# Mutating a minibinder against 2-amino-4-hydroxy-6-hydroxymethyldihydropteridine pyrophosphokinase

Target sequence: MKPQFTAYLSIGSNKGDKRENLNQAIDCLNQHKRIQVLGVSSFYRTQPQNFEDQDWFVNAALKVKTPAEPGELLDILKQIENSLDKEGKAFRFGPRIIDLDIILFQDMVLKTDHLEIPHPRMQERCFVLRPMCDIGADIIHPVLKKTPGQLLQRIEKQTSQEVILLE

Starting binder sequence: MESLAEMFKRGVKEKDGKLMNEIAEVLWERDYYLYKLLKDKIFSDISEEEYEEIAERLEKLEQ

Co-folded model of the target and the binder:
């Protein structure tokens, strides 16, 4: 019997019906034979600060269970991103409707030319940390030795990043 | 004419999000890791270290 791993993902959309895009992606993940969605954070609205001509995002965090190793999980996420674009748009240039990223995978620390775990600089990203608090309050960052809440507290009063709960 | 690395540097300097998205879409097929890195940075501050890493990787991609 293959081992089962716990991973945390970030999900985001800034095109079209952003909330529905997240829901569709979560459904795809949970229907995938090698992925079980164990938890879904609240959805949050976030605004890019450096590029004002960009639409705002809806972001969330996901807790999943999978027998896939990190590289295989990345391949699955890329396939889901691609499939969602094709369902809504047959042929278009422009931003993908969904972004899926690996935030944490067990207590692994991994950096290759193709994958970095923990997600680089997640400790500086309120749009990652705030949703992670919903579903992984007790998780310890394997390098920084802090929870998402502790990391968020460090930066929240010193940053202009706004992450607003959607209902 | 203008390389991906030159486009990236110009996009950051001019805060041109549309240009950054165009670069990202080229990368999806050629370097998925760099695509994800760039997409994350379009919507957050880019540190000097990240800027140099992205620029260097774009230059290598076009060699």

Every structure and binding effect described here is a computational prediction, not a measurement.

## Candidate 1: F43Q

The starting design is the first reference. Its F43, in helix 3, rests against target P48 and F57. F43Q is worth a look, because it greatly improves predicted binding.

Q43 keeps the contact with target F57, reaches F127, and hydrogen bonds to T46 and N59, while its backbone pairs with that of target Q49. This partly aromatic site probably rewards an amide that can also satisfy its polar groups. F43Q becomes the reference.

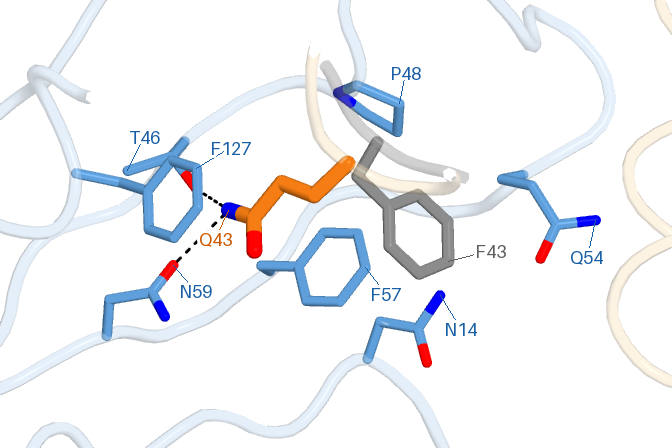
F43Q among target T46, P48, F57, N59 and F127, with the old side chain gray, the new one orange and target residues blue. Dashes in these pictures mark polar contacts in a single prediction; the text follows the consensus of the predictions, so the two can differ.

## Candidate 2: G11D/K15S

Binder G11, in helix 1, grazes target F51, and binder K15, in the following loop, lies at the edge of target N50, F51 and D53. Set against the reference, G11D/K15S is predicted to be a much weaker binder.

Both new residues remain peripheral, but binder G17, K18 and N21 lose hydrogen bonds to target D53 or Q54. The pair may unsettle the start of helix 2, though neither mutation can be blamed individually.

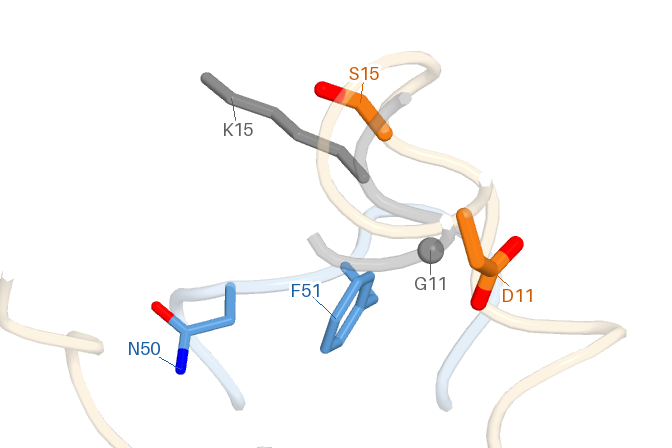
G11D/K15S beside target N50 and F51.

## Candidate 3: E25N/R57E

Binder E25, in helix 2, lies against target G94 and P95 and hydrogen bonds to the R96 backbone. Binder R57, in helix 4, bonds to the backbone of target D113. A quick pass on E25N/R57E suggests that it hurts modelled binding.

N25 bonds to the target F93 backbone instead, and E57 finds no lasting partner. The cost could come from the shifted hold on the target loop, the lost helix 4 bond, or both.

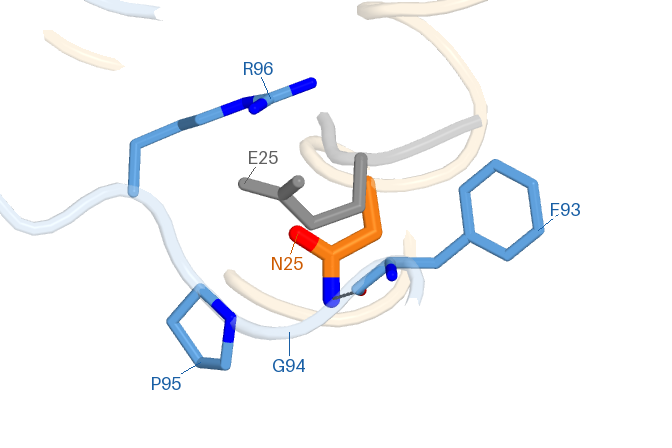
E25N with target F93, G94, P95 and R96.

## Candidate 4: Y32W

Binder Y32, in helix 3, leans on target L74 and K78 and hydrogen bonds to E81. Versus the reference, Y32W is predicted to bind worse.

W32 still meets target L74 and K78 but makes no bond to E81. The larger ring apparently cannot make up for a well-placed tyrosine hydroxyl.

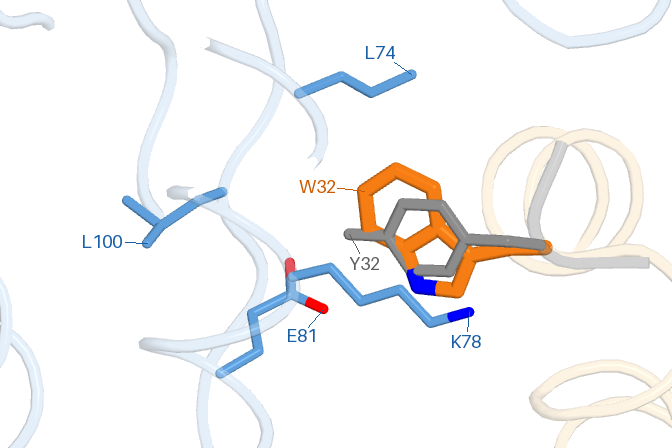
Y32W near target L74, K78 and E81.

## Candidate 5: W28K/Q43R

Binder W28, in helix 2, spreads over target K78, E81, N82 and R96. Binder Q43 bonds to target T46, N59 and Q49 beside F57 and F127. The thing to know about W28K/Q43R is that it weakens the computed interaction.

R43 retains the glutamine's partners, while K28 trades the ring's broad contact for a salt bridge to target D85. That trade is a plausible cause, but W28K is not tested alone.

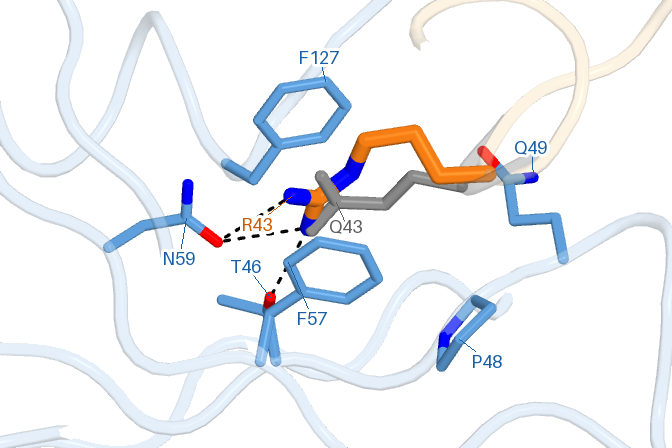
Q43R among target T46, Q49, F57, N59 and F127.

## Candidate 6: N21D/K39R

Binder N21, in helix 2, hydrogen bonds to target Q54 and touches P95. Binder K39, in helix 3, only brushes target P95 and D99. N21D/K39R deserves attention because it improves predicted binding.

D21 keeps the old contacts and adds a salt bridge to target K15. R39 forms a salt bridge with target D99, hydrogen bonds to N14, and lies against F57 and P95. Each residue now pairs with an opposite charge, so either or both may contribute. Both join F43Q in the reference.

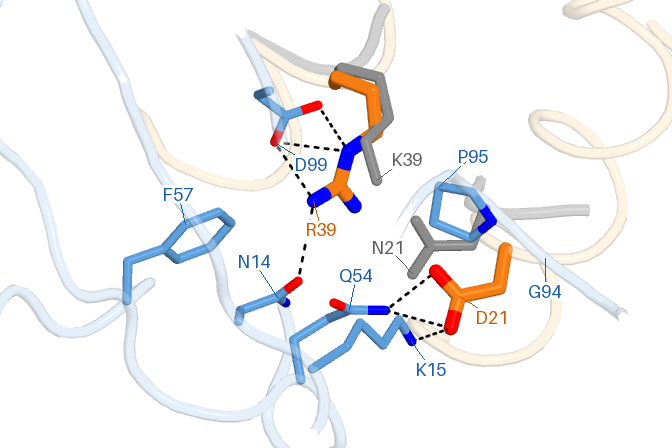
N21D/K39R with target N14, K15, Q54, F57, P95 and D99.

## Candidate 7: E25D

Binder E25 now sits against target F93 and G94 and hydrogen bonds to the G94 backbone. The E25D variant, set against the reference, is a stronger binder in the prediction.

D25 has the same partners, so its contacts do not explain the gain. A shorter acid may give up less flexibility to make the same bond, and a salt bridge also appears elsewhere, between binder E49 and target R121. E25D is carried into the reference.

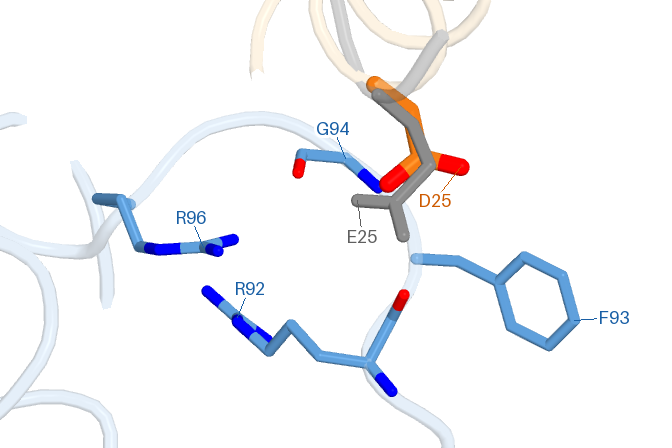
E25D beside target R92, F93, G94 and R96.

## Candidate 8: Q43R/E49K

In this reference, binder Q43 touches target F57 and F127 and bonds to N59. Binder E49, in helix 4, pairs with target R121. A quick pass on Q43R/E49K points to poorer predicted binding.

R43 keeps the aromatic neighbours but exchanges the bond to target N59 for a salt bridge with D101. K49 makes no stable contact, as might be expected of a cation near an arginine. Either lost interaction could outweigh the new one.

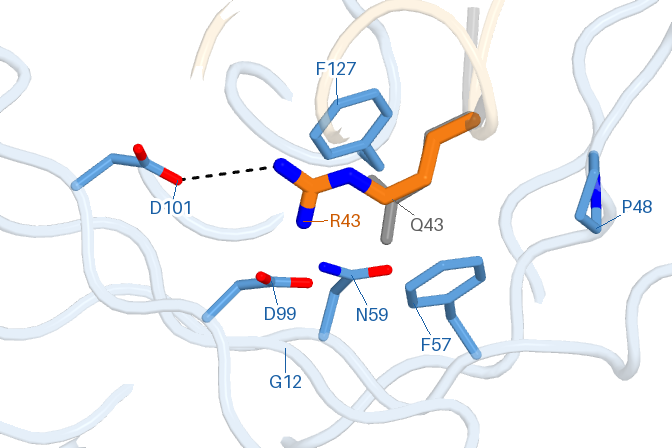
Q43R with target F57, N59, D101 and F127.

## Candidate 9: Q43Y/E50R

Binder Q43 supplies the hydrogen bond to target N59. Binder E50, in helix 4, forms salt bridges with target R121 and R125, although it is also near E124. Versus the reference, Q43Y/E50R is expected to bind far worse.

Y43 touches target F57 and F127 without bonding to N59. R50 loses the bridges and puts positive charge beside target R121. Both changes look unfavorable, and their shares cannot be separated.

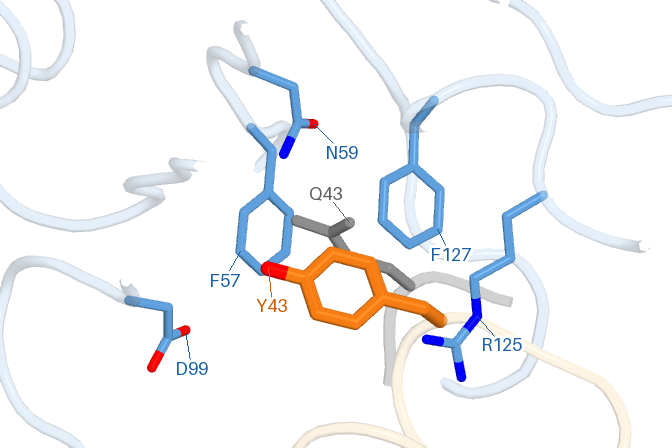
Q43Y near target F57, N59 and F127.

## Candidate 10: Y33D

Binder Y33, in helix 3, covers target H114 and L115 and hydrogen bonds to E116. The main point about Y33D is that it greatly weakens the modelled interaction.

D33 touches and bonds to target H114 but no longer reaches L115 or E116. Farther away, binder G17 shifts its backbone bonding from target D53 and Q54 to E52. A short acid probably offers too little surface and suits the acidic neighbourhood poorly.

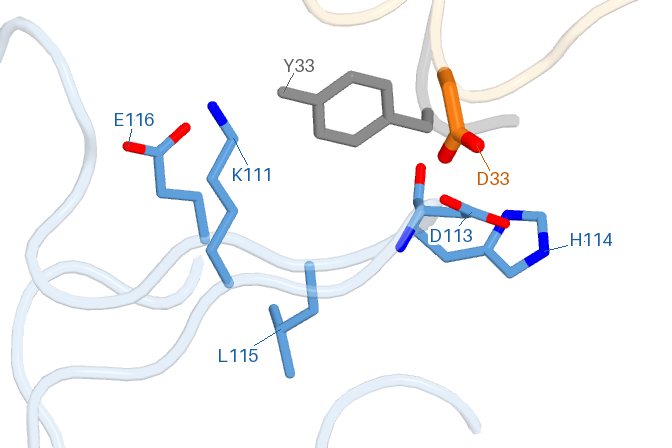
Y33D beside target D113, H114, L115 and E116.

## Candidate 11: Y33E

A longer acid replaces the same binder tyrosine, the partner of target H114, L115 and E116. Y33E is worth a look, because it severely impairs predicted binding.

E33 merely skims target K78 and H114, and binder G17 shifts as before. Extra length rescues nothing, which suggests that this patch prefers the uncharged ring and its hydroxyl.

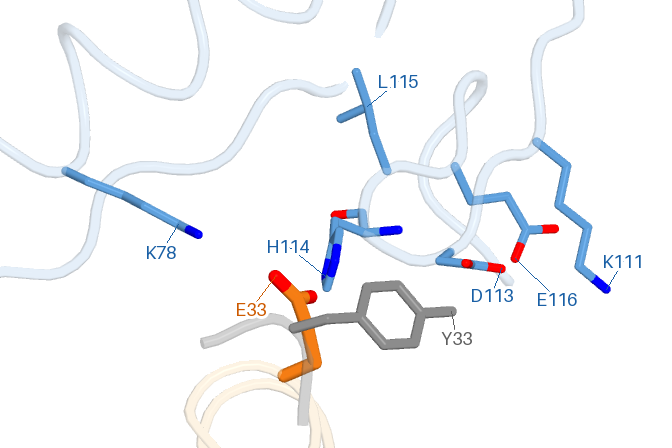
Y33E with target K78, H114, L115 and E116.

## Candidate 12: W28N/E50Q

Binder W28 lies across target K78, E81, N82 and R96, while binder E50 bridges target R121 and R125. Set against the reference, W28N/E50Q is computed to be a weaker binder.

N28 hydrogen bonds to target R96 and the G94 backbone but gives up the ring's packing. Q50 still touches target R121, without the salt bridges. The new bonds seem not to repay the combined loss of surface and charge.

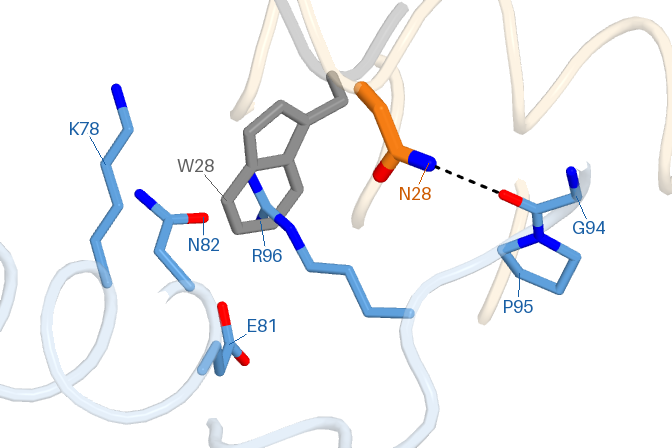
W28N among target K78, E81, N82, G94 and R96.

## Candidate 13: Y32R

Binder Y32 fits against target L74, K78 and E81, hydrogen bonding to the last. On a quick pass, Y32R seems to hurt predicted binding.

R32 keeps target K78, forms a salt bridge with E81 and bonds to N82, but leaves L74. Tryptophan keeps the hydrophobic contact and arginine the polar one, so tyrosine probably does better by providing both.

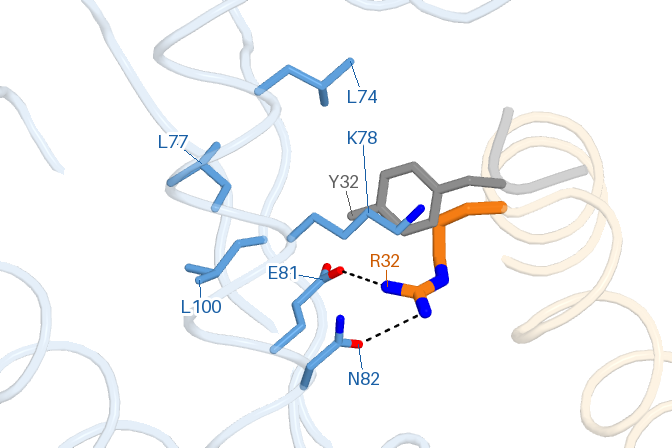
Y32R near target L74, K78, E81 and N82.

## Candidate 14: K36V/D40Q

In helix 3, binder K36 forms salt bridges with target E81, D99 and D101 and bonds to the L100 backbone. Binder D40, a turn along, pairs with target R125. Versus the reference, K36V/D40Q binds far worse in the model.

The binder adopts a different pose, with V36 against target Q123 and L144 and Q40 only loosely near Q123, V143 and L144. This suggests that one or both of the original charges anchor helix 3 at its site.

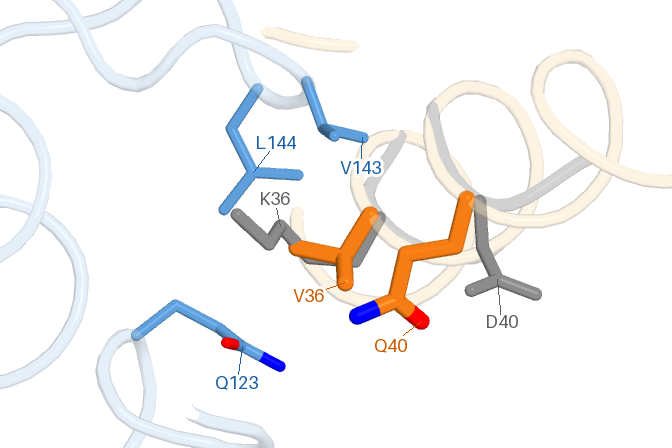
K36V/D40Q near target Q123, V143 and L144, with the old binder laid onto the new pose.

## Candidate 15: M20W

Binder M20, in helix 2, nestles against target F51. The thing to know about M20W is that it sharply weakens the predicted interaction.

W20 contacts target P95 instead. Binder K18, D21 and R39 lose their hydrogen bonds to target D53, Q54 and N14, respectively. Although other contacts appear, the bulky ring probably disturbs a fit that flexible methionine allows.

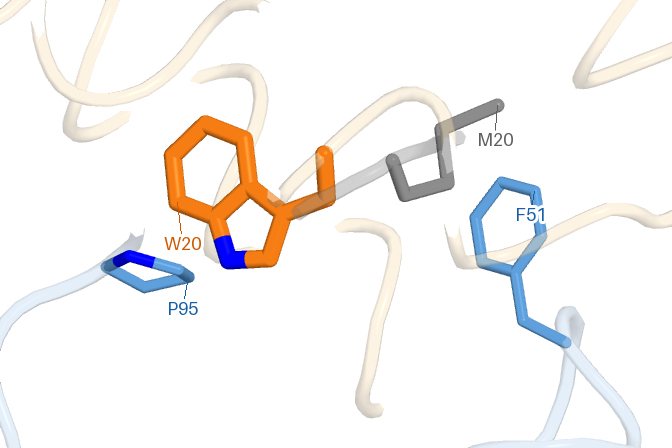
M20W with target F51 and P95.

## Candidate 16: D21F/E50D

Binder D21 pairs with target K15, bonds to Q54 and touches P95, while binder E50 engages target R121 and R125. D21F/E50D deserves attention because it greatly impairs computed binding.

D50 preserves the glutamate's contacts. F21 rests on target Q54 and P95 without the salt bridge or hydrogen bond, and nearby binder G17 and D25 also lose bonds. Position 21 is the likelier cause, though it is not isolated.

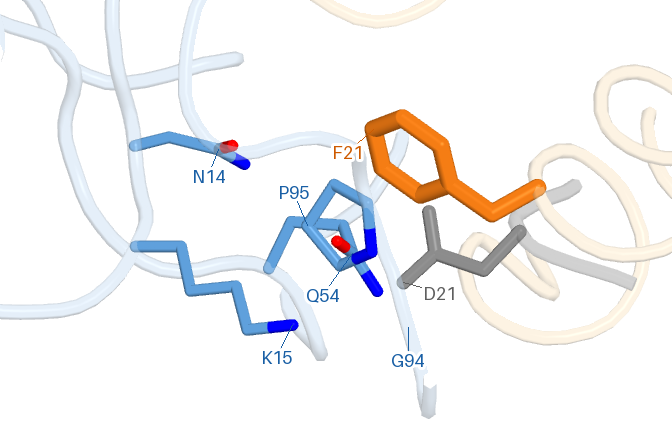
D21F beside target K15, Q54 and P95.

## Candidate 17: S44F

Binder S44, in the loop after helix 3, touches and hydrogen bonds to target R125. The S44F variant, set against the reference, is predicted to be a weaker binder.

F44 leaves target R125 for Q49, F127 and Q161. The added packing appears to be worth less than the serine's fit and bond to the arginine.

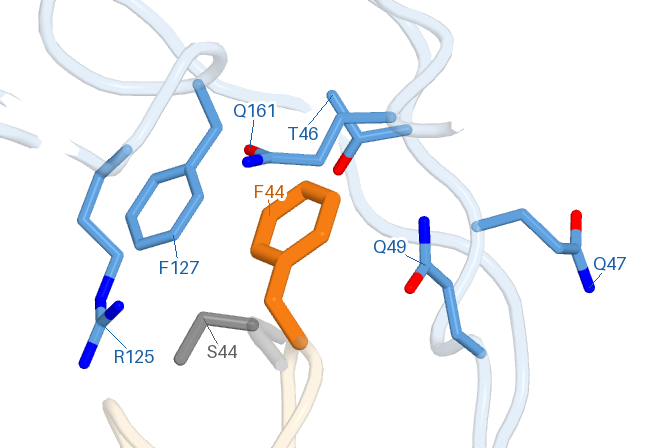
S44F among target Q49, R125, F127 and Q161.

## Final design: N21D/E25D/K39R/F43Q

The best design is candidate 7. It is predicted to bind far better than the start, and its interface is modelled with confidence.

Final binder sequence: MESLAEMFKRGVKEKDGKLMDEIADVLWERDYYLYKLLRDKIQSDISEEEYEEIAERLEKLEQ

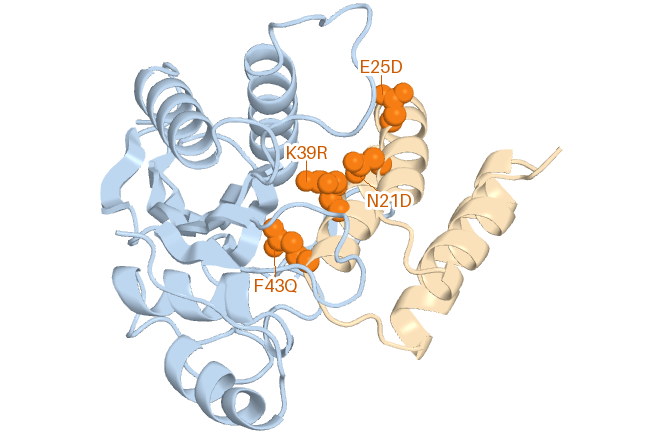
The whole final complex, with the target pale blue, the binder pale orange and the N21D/E25D/K39R/F43Q side chains as orange spheres.

## What this target wants from a binder

The predictions favor charges matched patch by patch. Binder K36 and R39 face the acidic cluster of target E81, D99 and D101. Acids at binder positions 40, 49 and 50 meet target R121 and R125, and binder D21 meets target K15. The evidence for these comes from paired mutations, so their individual weights remain uncertain.

Single mutations give clearer predicted preferences. At binder position 43, glutamine is much better than phenylalanine, probably because it hydrogen bonds while still packing. Aspartate is preferred to glutamate at 25, beside target F93 and G94. Tyrosines at 32 and 33 combine ring contact with bonds to target E81 and E116. Methionine at 20 and serine at 44 are worth keeping, as is tryptophan at 28, on less direct evidence.

The predictions argue against acids at binder position 33, tryptophan or arginine at 32, large aromatic residues at 20, 43 or 44, and removing or reversing the matched charges. Binder G11 and K15 also call for caution: they hardly contact the target, yet mutating them together carries a large predicted cost.